Substitutions in a minibinder against a bacterial luciferase domain-containing protein

The target, a bacterial luciferase domain-containing protein (possibly just one domain of it), had this sequence: MTTRVDIPERSGERPSTGRPVHSQLDQNAPVEFHRELWRRMRALEGVTPGRSHVSLPQSLALHLGTEYASGPDSAYFAGTEFAHLHSANDGSLHVMLPPADAAEAIAKGWAEPHPMVAPGFLPPTAVMLYGPRDDDELAVVWRLIERSYAFARGELA

The 93-residue starting binder was: GDDDEDDERLIELFLEAAEKVAELLREEFDVKDIRVEEEPNEIIIRLEFSEDNPNPPEAMDSIRQYLRIAVRKHPDFRVVEDPKDGRFRIERR

Co-folded model of the target and the binder:
Amino acid sequence: MTTRVDIPERSGERPSTGRPVHSQLDQNAPVEFHRELWRRMRALEGVTPGRSHVSLPQSLALHLGTEYASGPDSAYFAGTEFAHLHSANDGSLHVMLPPADAAEAIAKGWAEPHPMVAPGFLPPTAVMLYGPRDDDELAVVWRLIERSYAFARGELA
Amino acid sequence: GDDDEDDERLIELFLEAAEKVAELLREEFDVKDIRVEEEPNEIIIRLEFSEDNPNPPEAMDSIRQYLRIAVRKHPDFRVVEDPKDGRFRIERR
């Protein structure tokens, strides 16, 4: 088993993203993939869907039950929140990934650092994942979400 | 006491965090002025936007998000918005 996720390069140019509201501005996930991501995310064992502690009120956040949340502090945005999915018009996510996975996702064009990483308020585990545009991309993005979930559970730390 | 010294260090940390967030927002928005003020038990962030951009929802949402991230490990503190003044406070619960 590798200590780093094995993913292909994302095709095409890196999406444009906005600041200071960190949002994906183009190449947005079609609504069917946004819906499918949320369906899978909320079905993860030990997860409570809810509002984000740190994102916009419309974001769909995953909080891990305390008995499952055995990851390091760097696996959480706040409390046990390890991931949130932005609204359908954005379609991107913020997730916490193990450092090697975060670096790989960024290098392969799937992710970029959260804006609060550079000033030191979030660890380098915090990334935006770009929303998937098709079934192949959905599989990659979902694999990365599963890595974030395992990280939050302490299975990769 | 030790609790008082820990609180002083947390207030200084949050002041530094608020100032960094303010600097980030000046670079990303057309914000006329952002001031960060330390009070005995709270930090106040006051915003003044350009005439073209009074009370922009995006800037307020971003400041709220970034301040919540800045205090995320300190549940004894909360970010409170005062909408009538365009300001935020980081204060003990």
């Amino acid at each position: 088993m590798t200590t780093r996720v094995d993913i292909p390069e994302r095709s095409g140019e890196r999406p444009s993203t906005g600041r200071p509201v960190h949002s994906q501005l183009d190449q947005n996930a079609p609504v069917e993939f946004h819906r499918e991501l949320w369906r899978r995310m909320r079905a993860l064992e030990g997860v409570t869907p809810g509002r984000s502690h740190v994102s916009l009120p419309q974001s769909l956040a995953l909080h891990l039950g305390t008995e499952y949340a055995s990851g390091p502090d760097s696996a959480y945005f706040a409390g046990t929140e390890f991931a949130h999915l932005h609204s359908a018009n954005d379609g991107s996510l913020h997730v916490m990934l193990p450092p090697a996975d975060a670096a790989e996702a960024i290098a392969k064009g799937w992710a970029e650092p959260h804006p609060m990483v550079a000033p030191g308020f979030l660890p380098p585990t915090a990334v935006m994942l770009y929303g998937p545009r098709d079934d192949d991309e959905l599989a990659v993005v979902w694999r990365l979400i599963e890595r974030s979930y395992a990280f939050a559970r302490g299975e990769l730390a | 006491g030790d609790d008082d010294e820990d609180d002083e260090r947390l207030i200084e940390l949050f002041l530094e965090a608020a100032e960094k967030v303010a600097e980030l927002l000046r670079e990303e928005f057309d914000v006329k002025d952002i001031r960060v003020e330390e009070e005995p038990n709270e930090i106040i962030i006051r915003l003044e936007f350009s005439e073209d951009n009074p009370n922009p929802p995006e800037a307020m949402d971003s400041i709220r998000q970034y301040l919540r991230i800045a205090v995320r490990k300190h549940p004894d503190f909360r970010v409170v918005e005062d909408p009538k003044d365009g300001r935020f406070r980081i204060e003990r619960r």

The site was made of target loops. At the start, the binder's first two helices lay across the target's Pro20 and Val21, Val54 to Leu56, and a hydrophobic patch of Met116, Phe121 and Leu122. All structures and binding changes here were computed, not measured. Each candidate was built on, and compared with, the baseline, meaning the best design so far.

The first candidate combined Ala17Asn and Lys73Ile and was a poorer predicted binder. Ala17, in helix 1, had rested against the target's Phe121, while Lys73, in a loop, had grazed the target's Asp73 and Tyr76. A polar amide beside a phenyl ring, or the loss of a positive charge near an aspartate, could each have hurt, but the complex could not be placed reliably and neither explanation could be checked.

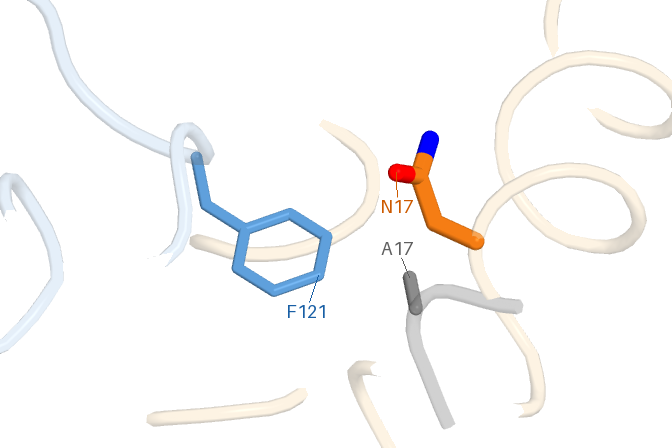
Ala17Asn beside the target's Phe121, with the old side chain gray, the new one orange and target residues blue. In every panel, a dashed line is a polar contact in that particular model; the text follows the consensus of the predictions, so the two can differ.

Lys20Arg left predicted binding about the same. The helix 1 lysine had leaned on the target's Phe121. Arginine kept that contact and also reached the target's Pro119, hydrogen bonding to its backbone. An exposed hydrogen bond competes with water, which may be why it added so little.

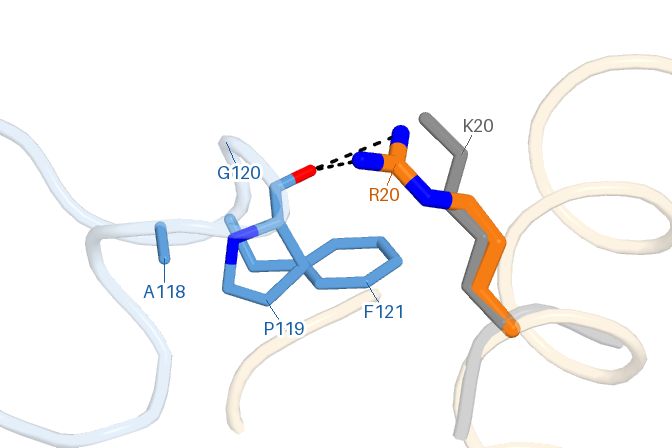
Lys20Arg with the target's Ala118, Pro119, Gly120 and Phe121.

Ser62Phe, in helix 2, was neither a better nor a poorer predicted binder. Serine had touched the target's Pro20 and Val21, whereas phenylalanine met only Pro20, and the binder's Tyr66 lost its hydrogen bond to the Pro20 backbone. The ring was accommodated without evident benefit.

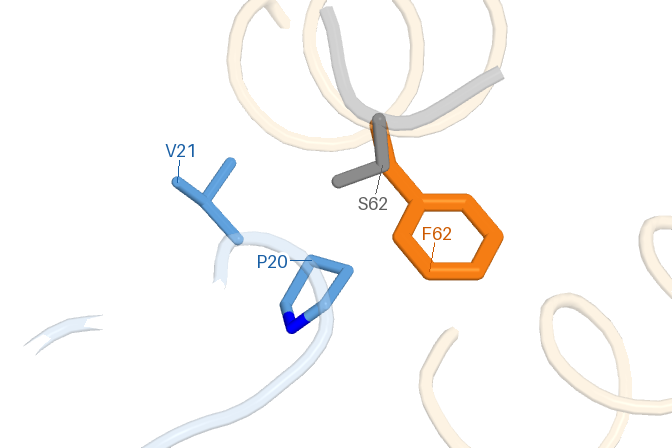
Ser62Phe near the target's Pro20 and Val21.

Shortening a helix 1 side chain with Glu28Asp made no real difference to the prediction. Glutamate had lain against the target's Arg19 and Pro20, which aspartate only brushed, and the binder's Gln65 slipped away from the target's Leu56. These contacts seemed to carry little weight.

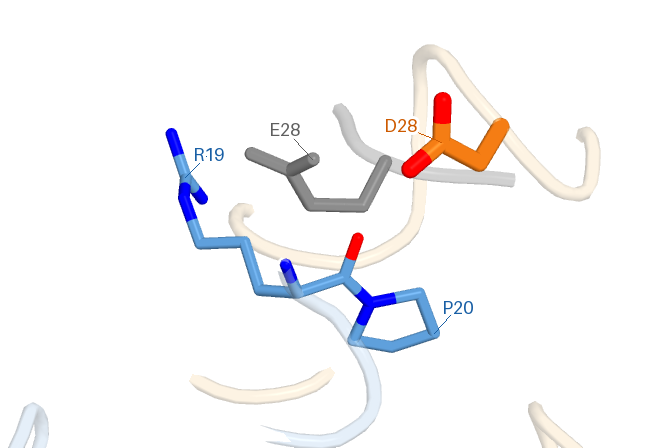
Glu28Asp by the target's Arg19 and Pro20, with the old binder overlaid on the new pose.

Arg72Val gave a poorer predicted binder. From the loop after helix 2, arginine had hydrogen bonded to the backbone of the target's Tyr76, Phe77 and Phe121 while resting on Leu122. Valine, short and unable to donate side-chain hydrogen bonds, touched only the target's Ala78. New contacts from the binder's Lys20 to the target's Pro119, and from Tyr66 to the target's Pro115, did not compensate. The guanidinium group had probably served as an anchor between separate target loops.

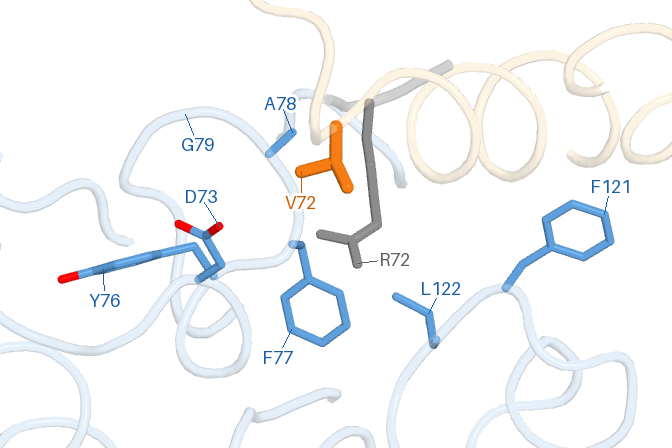
Arg72Val among the target's Asp73, Tyr76 to Gly79, Phe121 and Leu122.

Glu51Tyr together with Gln65Val produced a better predicted binder, which became the baseline. Binder position 51, in a loop, had no consistent target contact with either side chain. In helix 2, Gln65 had touched the target's Ser55 and Leu56, and valine kept the Ser55 contact. A compact nonpolar group may be easier to bury there than an amide, but the contacts did not explain the gain, and neither substitution was tried alone.

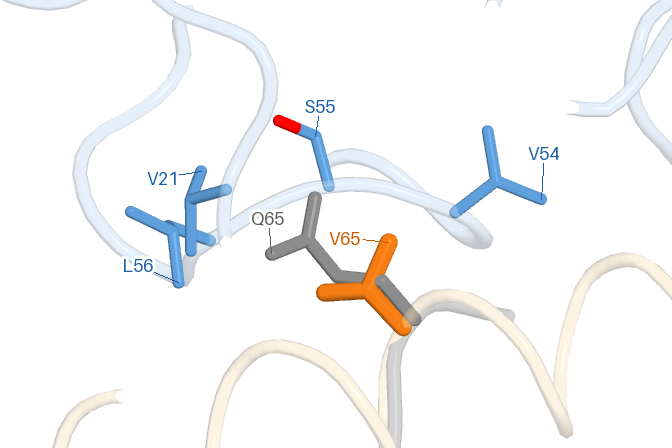
Gln65Val facing the target's Val21, Val54, Ser55 and Leu56.

With Gly86His, predicted binding held level. Neither glycine nor histidine at this strand 4 position made lasting contact with the target, so the added imidazole had no partner across the interface.

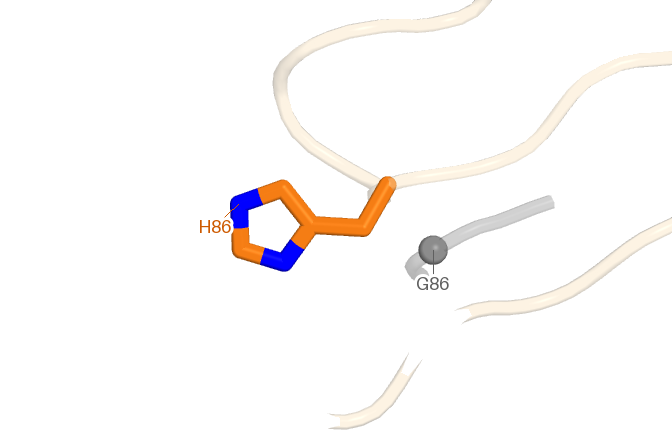
Gly86His, with no target residue close enough to be drawn.

Glu28Gln was a comparable predicted binder. In this baseline the glutamate touched the target's Arg19, and glutamine touched both Arg19 and Pro20. Removing the negative charge cost nothing apparent, which argued against an important charge pairing with Arg19.

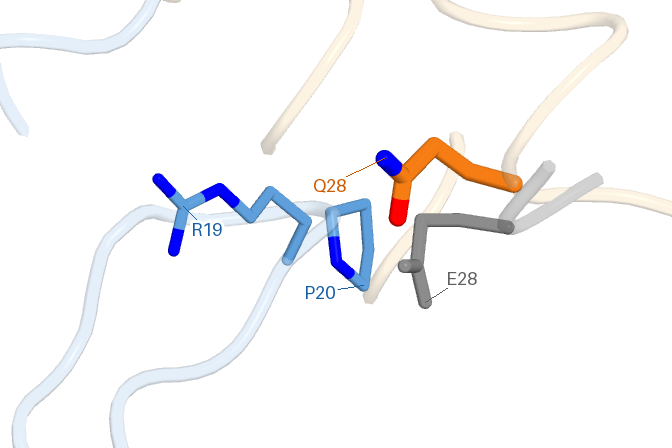
Glu28Gln next to the target's Arg19 and Pro20.

Glu58Ser, in helix 2, left the prediction essentially unchanged. Glutamate had only skimmed the target's Pro20 and Val21, and serine skimmed Val21 alone. The binder's Ser62 gained a hydrogen bond to that valine's backbone, without noticeable effect.

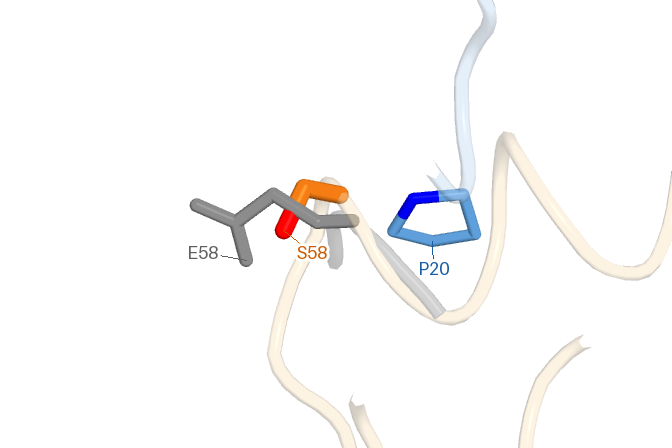
Glu58Ser near the target's Pro20.

The candidate carrying Glu16Thr was about as good a predicted binder as the baseline. The helix 1 glutamate had made no regular target contact, and threonine just reached the target's Phe121, probably too lightly to matter. The binder's Ser62 again bonded to the backbone of the target's Val21.

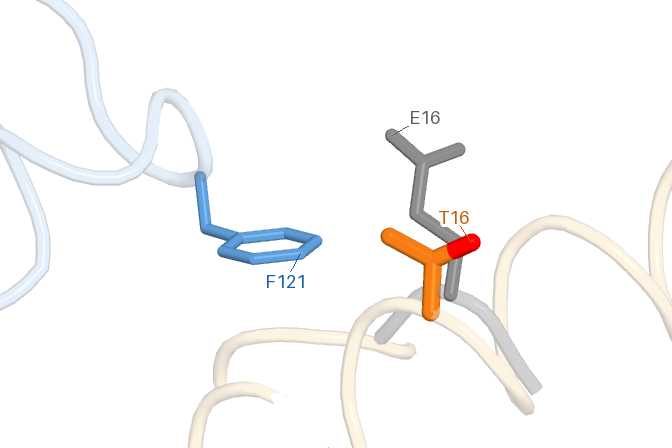
Glu16Thr and the target's Phe121.

Pro75Leu made a better predicted binder and was carried forward. The loop proline had stayed largely clear of the target, but leucine settled against the target's His53 and Ala78. In helix 1, the binder's Val21 also gained contact with the target's Phe121, and its Leu24 with the target's Pro119. The longer nonpolar side chain plausibly covered unused surface, and releasing proline's backbone constraint may have helped the binder seat itself.

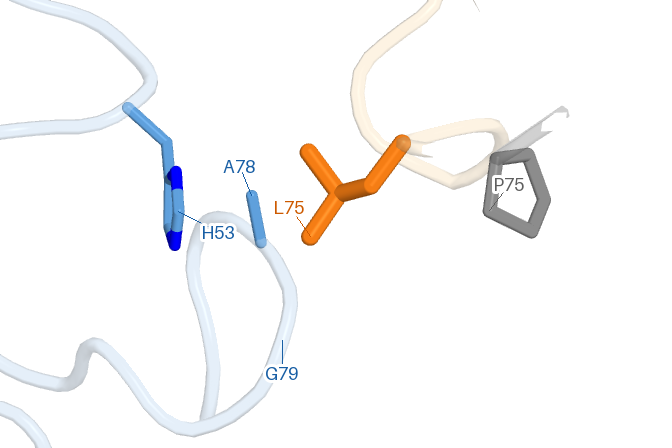
Pro75Leu with the target's His53, Ala78 and Gly79.

Next came Tyr66Lys, a better predicted binder that became the new baseline. The helix 2 tyrosine had touched the target's Pro20 and Met116 and hydrogen bonded to the Pro20 backbone. Lysine kept only the Met116 contact, and the binder's Glu28 lost touch with the target's Arg19. The lost contacts did not explain an improvement. Possibly a flexible chain fitted beside methionine more easily than a rigid ring, while leaving its charged tip in water.

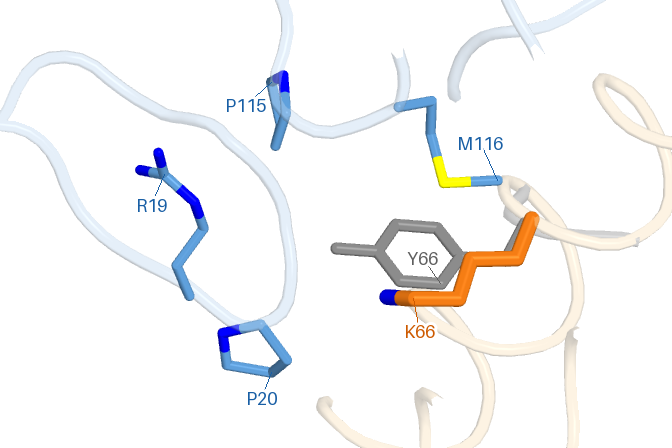
Tyr66Lys amid the target's Arg19, Pro20, Pro115 and Met116.

Ala59Val had no appreciable effect on predicted binding. The helix 2 alanine had no persistent target contact, and the larger valine only grazed the target's Pro20. A hydrogen bond from the binder's Ser62 to the Pro20 backbone appeared, apparently worth little.

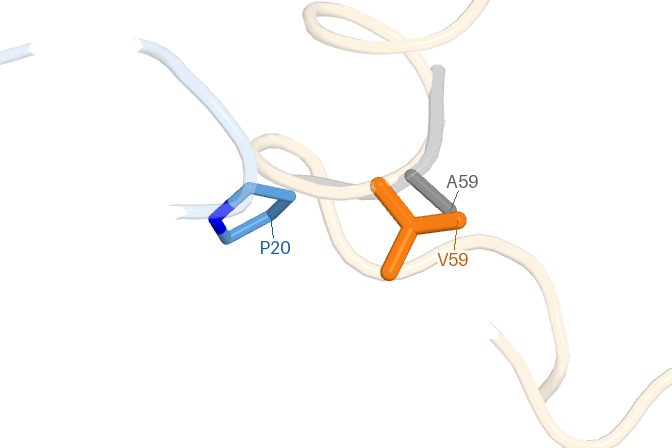
Ala59Val close to the target's Pro20.

Pairing Ala17Tyr with Val21Tyr yielded a much poorer predicted binder. In helix 1, Ala17 had lightly touched the target's Phe121 and Val21 had sat against it, and both tyrosines contacted that ring. The binder's Ser62 gained a hydrogen bond to the target's Pro20 backbone, but its Val65 lost a contact it had by then made with the target's Leu56. Bulky rings one turn apart may have crowded Phe121 and shifted the binder, though the loss could not be assigned to either one.

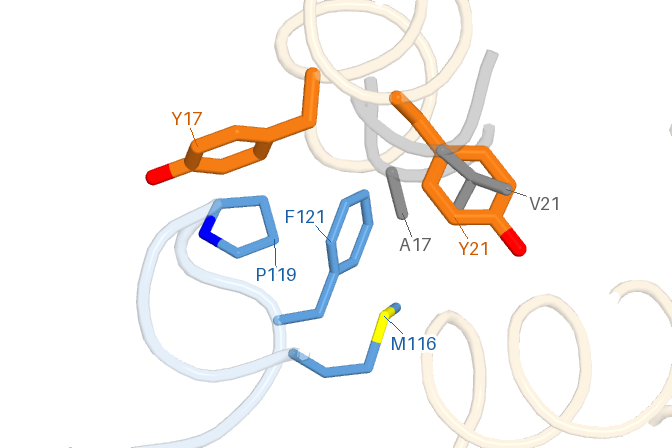
Ala17Tyr and Val21Tyr by the target's Met116, Pro119 and Phe121, with the old binder overlaid on the new pose.

Lys66Leu was a poorer predicted binder. Leucine touched the target's Met116 just as lysine had, so the contacts offered no explanation. Since lysine had also outdone tyrosine, this position seemed to prefer a slender chain or a positive charge over hydrophobic bulk.

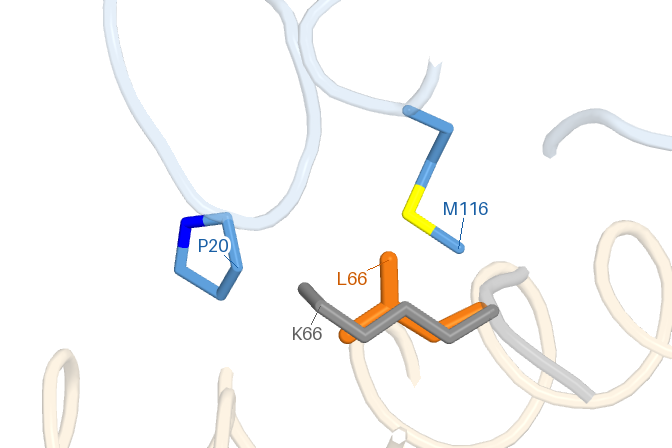
Lys66Leu with the target's Pro20 and Met116.

Lys20Arg, tried on this later baseline, came out level in predicted binding. Arginine preserved lysine's contact with the target's Phe121 and again hydrogen bonded to the Pro119 backbone. Either long, basic side chain appeared adequate.

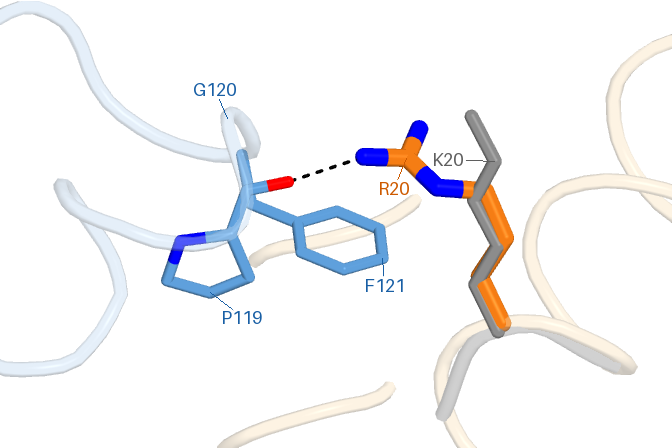
Lys20Arg alongside the target's Pro119, Gly120 and Phe121.

Leu24Ile gave an equivalent predicted binder. Both isomers reached from helix 1 to the target's Met116, Pro119 and Phe121, so this patch tolerated a change in branching. New hydrogen bonds from the binder's Ser62 and Lys66 to the target's Pro20 backbone brought no clear gain.

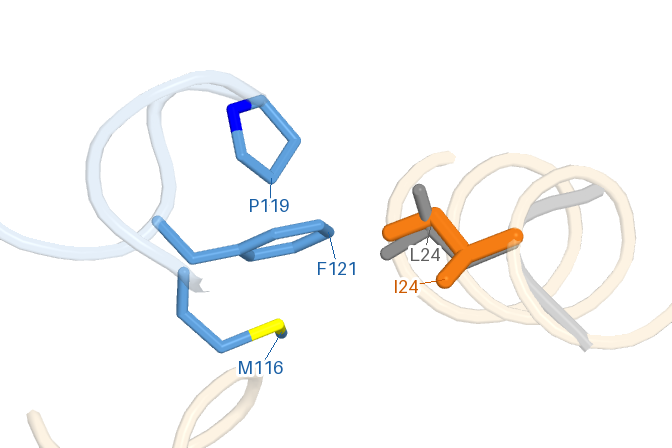
Leu24Ile against the target's Met116, Pro119 and Phe121.

Arg92Ala resulted in a far poorer predicted binder. Neither residue at this strand 4 position made sustained contact with the target, and the only contact lost was between the binder's Val65 and the target's Leu56. That hardly accounted for so large a drop. The arginine may have supported the binder's own fold, but this remained a guess.

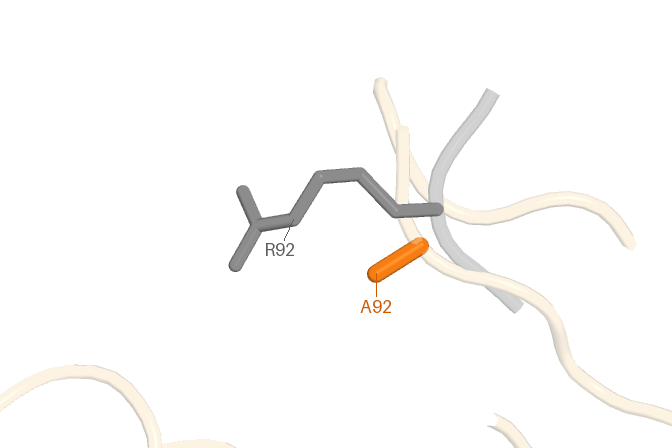
Arg92Ala, with no target residue near enough to be shown.

The best design overall carried Glu51Tyr, Gln65Val, Tyr66Lys and Pro75Leu. It was a far better predicted binder than the start, with a confidently modelled interface.

Its sequence was: GDDDEDDERLIELFLEAAEKVAELLREEFDVKDIRVEEEPNEIIIRLEFSYDNPNPPEAMDSIRVKLRIAVRKHLDFRVVEDPKDGRFRIERR

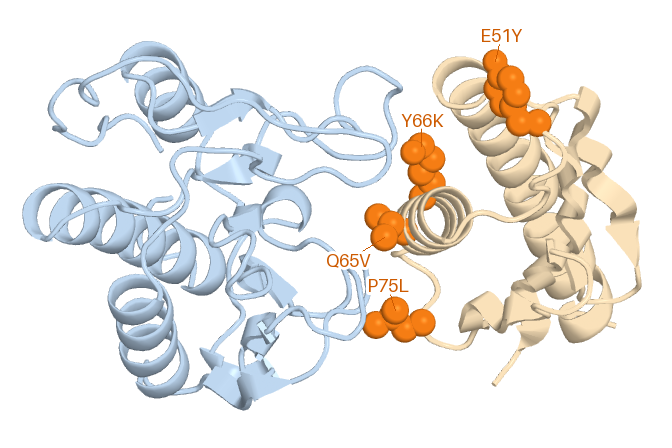
The final complex, with the target pale blue, the binder pale orange and side chains that differ from the start as orange spheres.

Taken together, the predictions favored an arginine at binder position 72, bonding to the backbone of the target's Tyr76, Phe77 and Phe121, and a leucine at 75 covering the target's His53 and Ala78. They preferred lysine at binder position 66, beside the target's Met116, to tyrosine or leucine. The target's hydrophobic patch around Phe121 was met by the binder's Val21, Leu24 (or isoleucine), Ile69 and Ala70, flanked by lysine or arginine at 20. The binder's Val65 and Arg68 covered the target stretch from His53 to Leu56, with Arg68 bonding to the Ser55 backbone. Valine at 65 was favored only in company with Tyr51, and binder positions 68 to 70 were never varied.

The predictions disfavored trading the binder's Arg72 for a short hydrophobe, placing tyrosines at both 17 and 21, combining Asn17 with Ile73, and trimming Arg92 despite its lack of target contact. They were largely indifferent to the substitutions tried at binder positions 28, 58, 59 and 62, around the target's Pro20, and extra hydrogen bonds to the backbone there or at Pro119 brought no predicted advantage.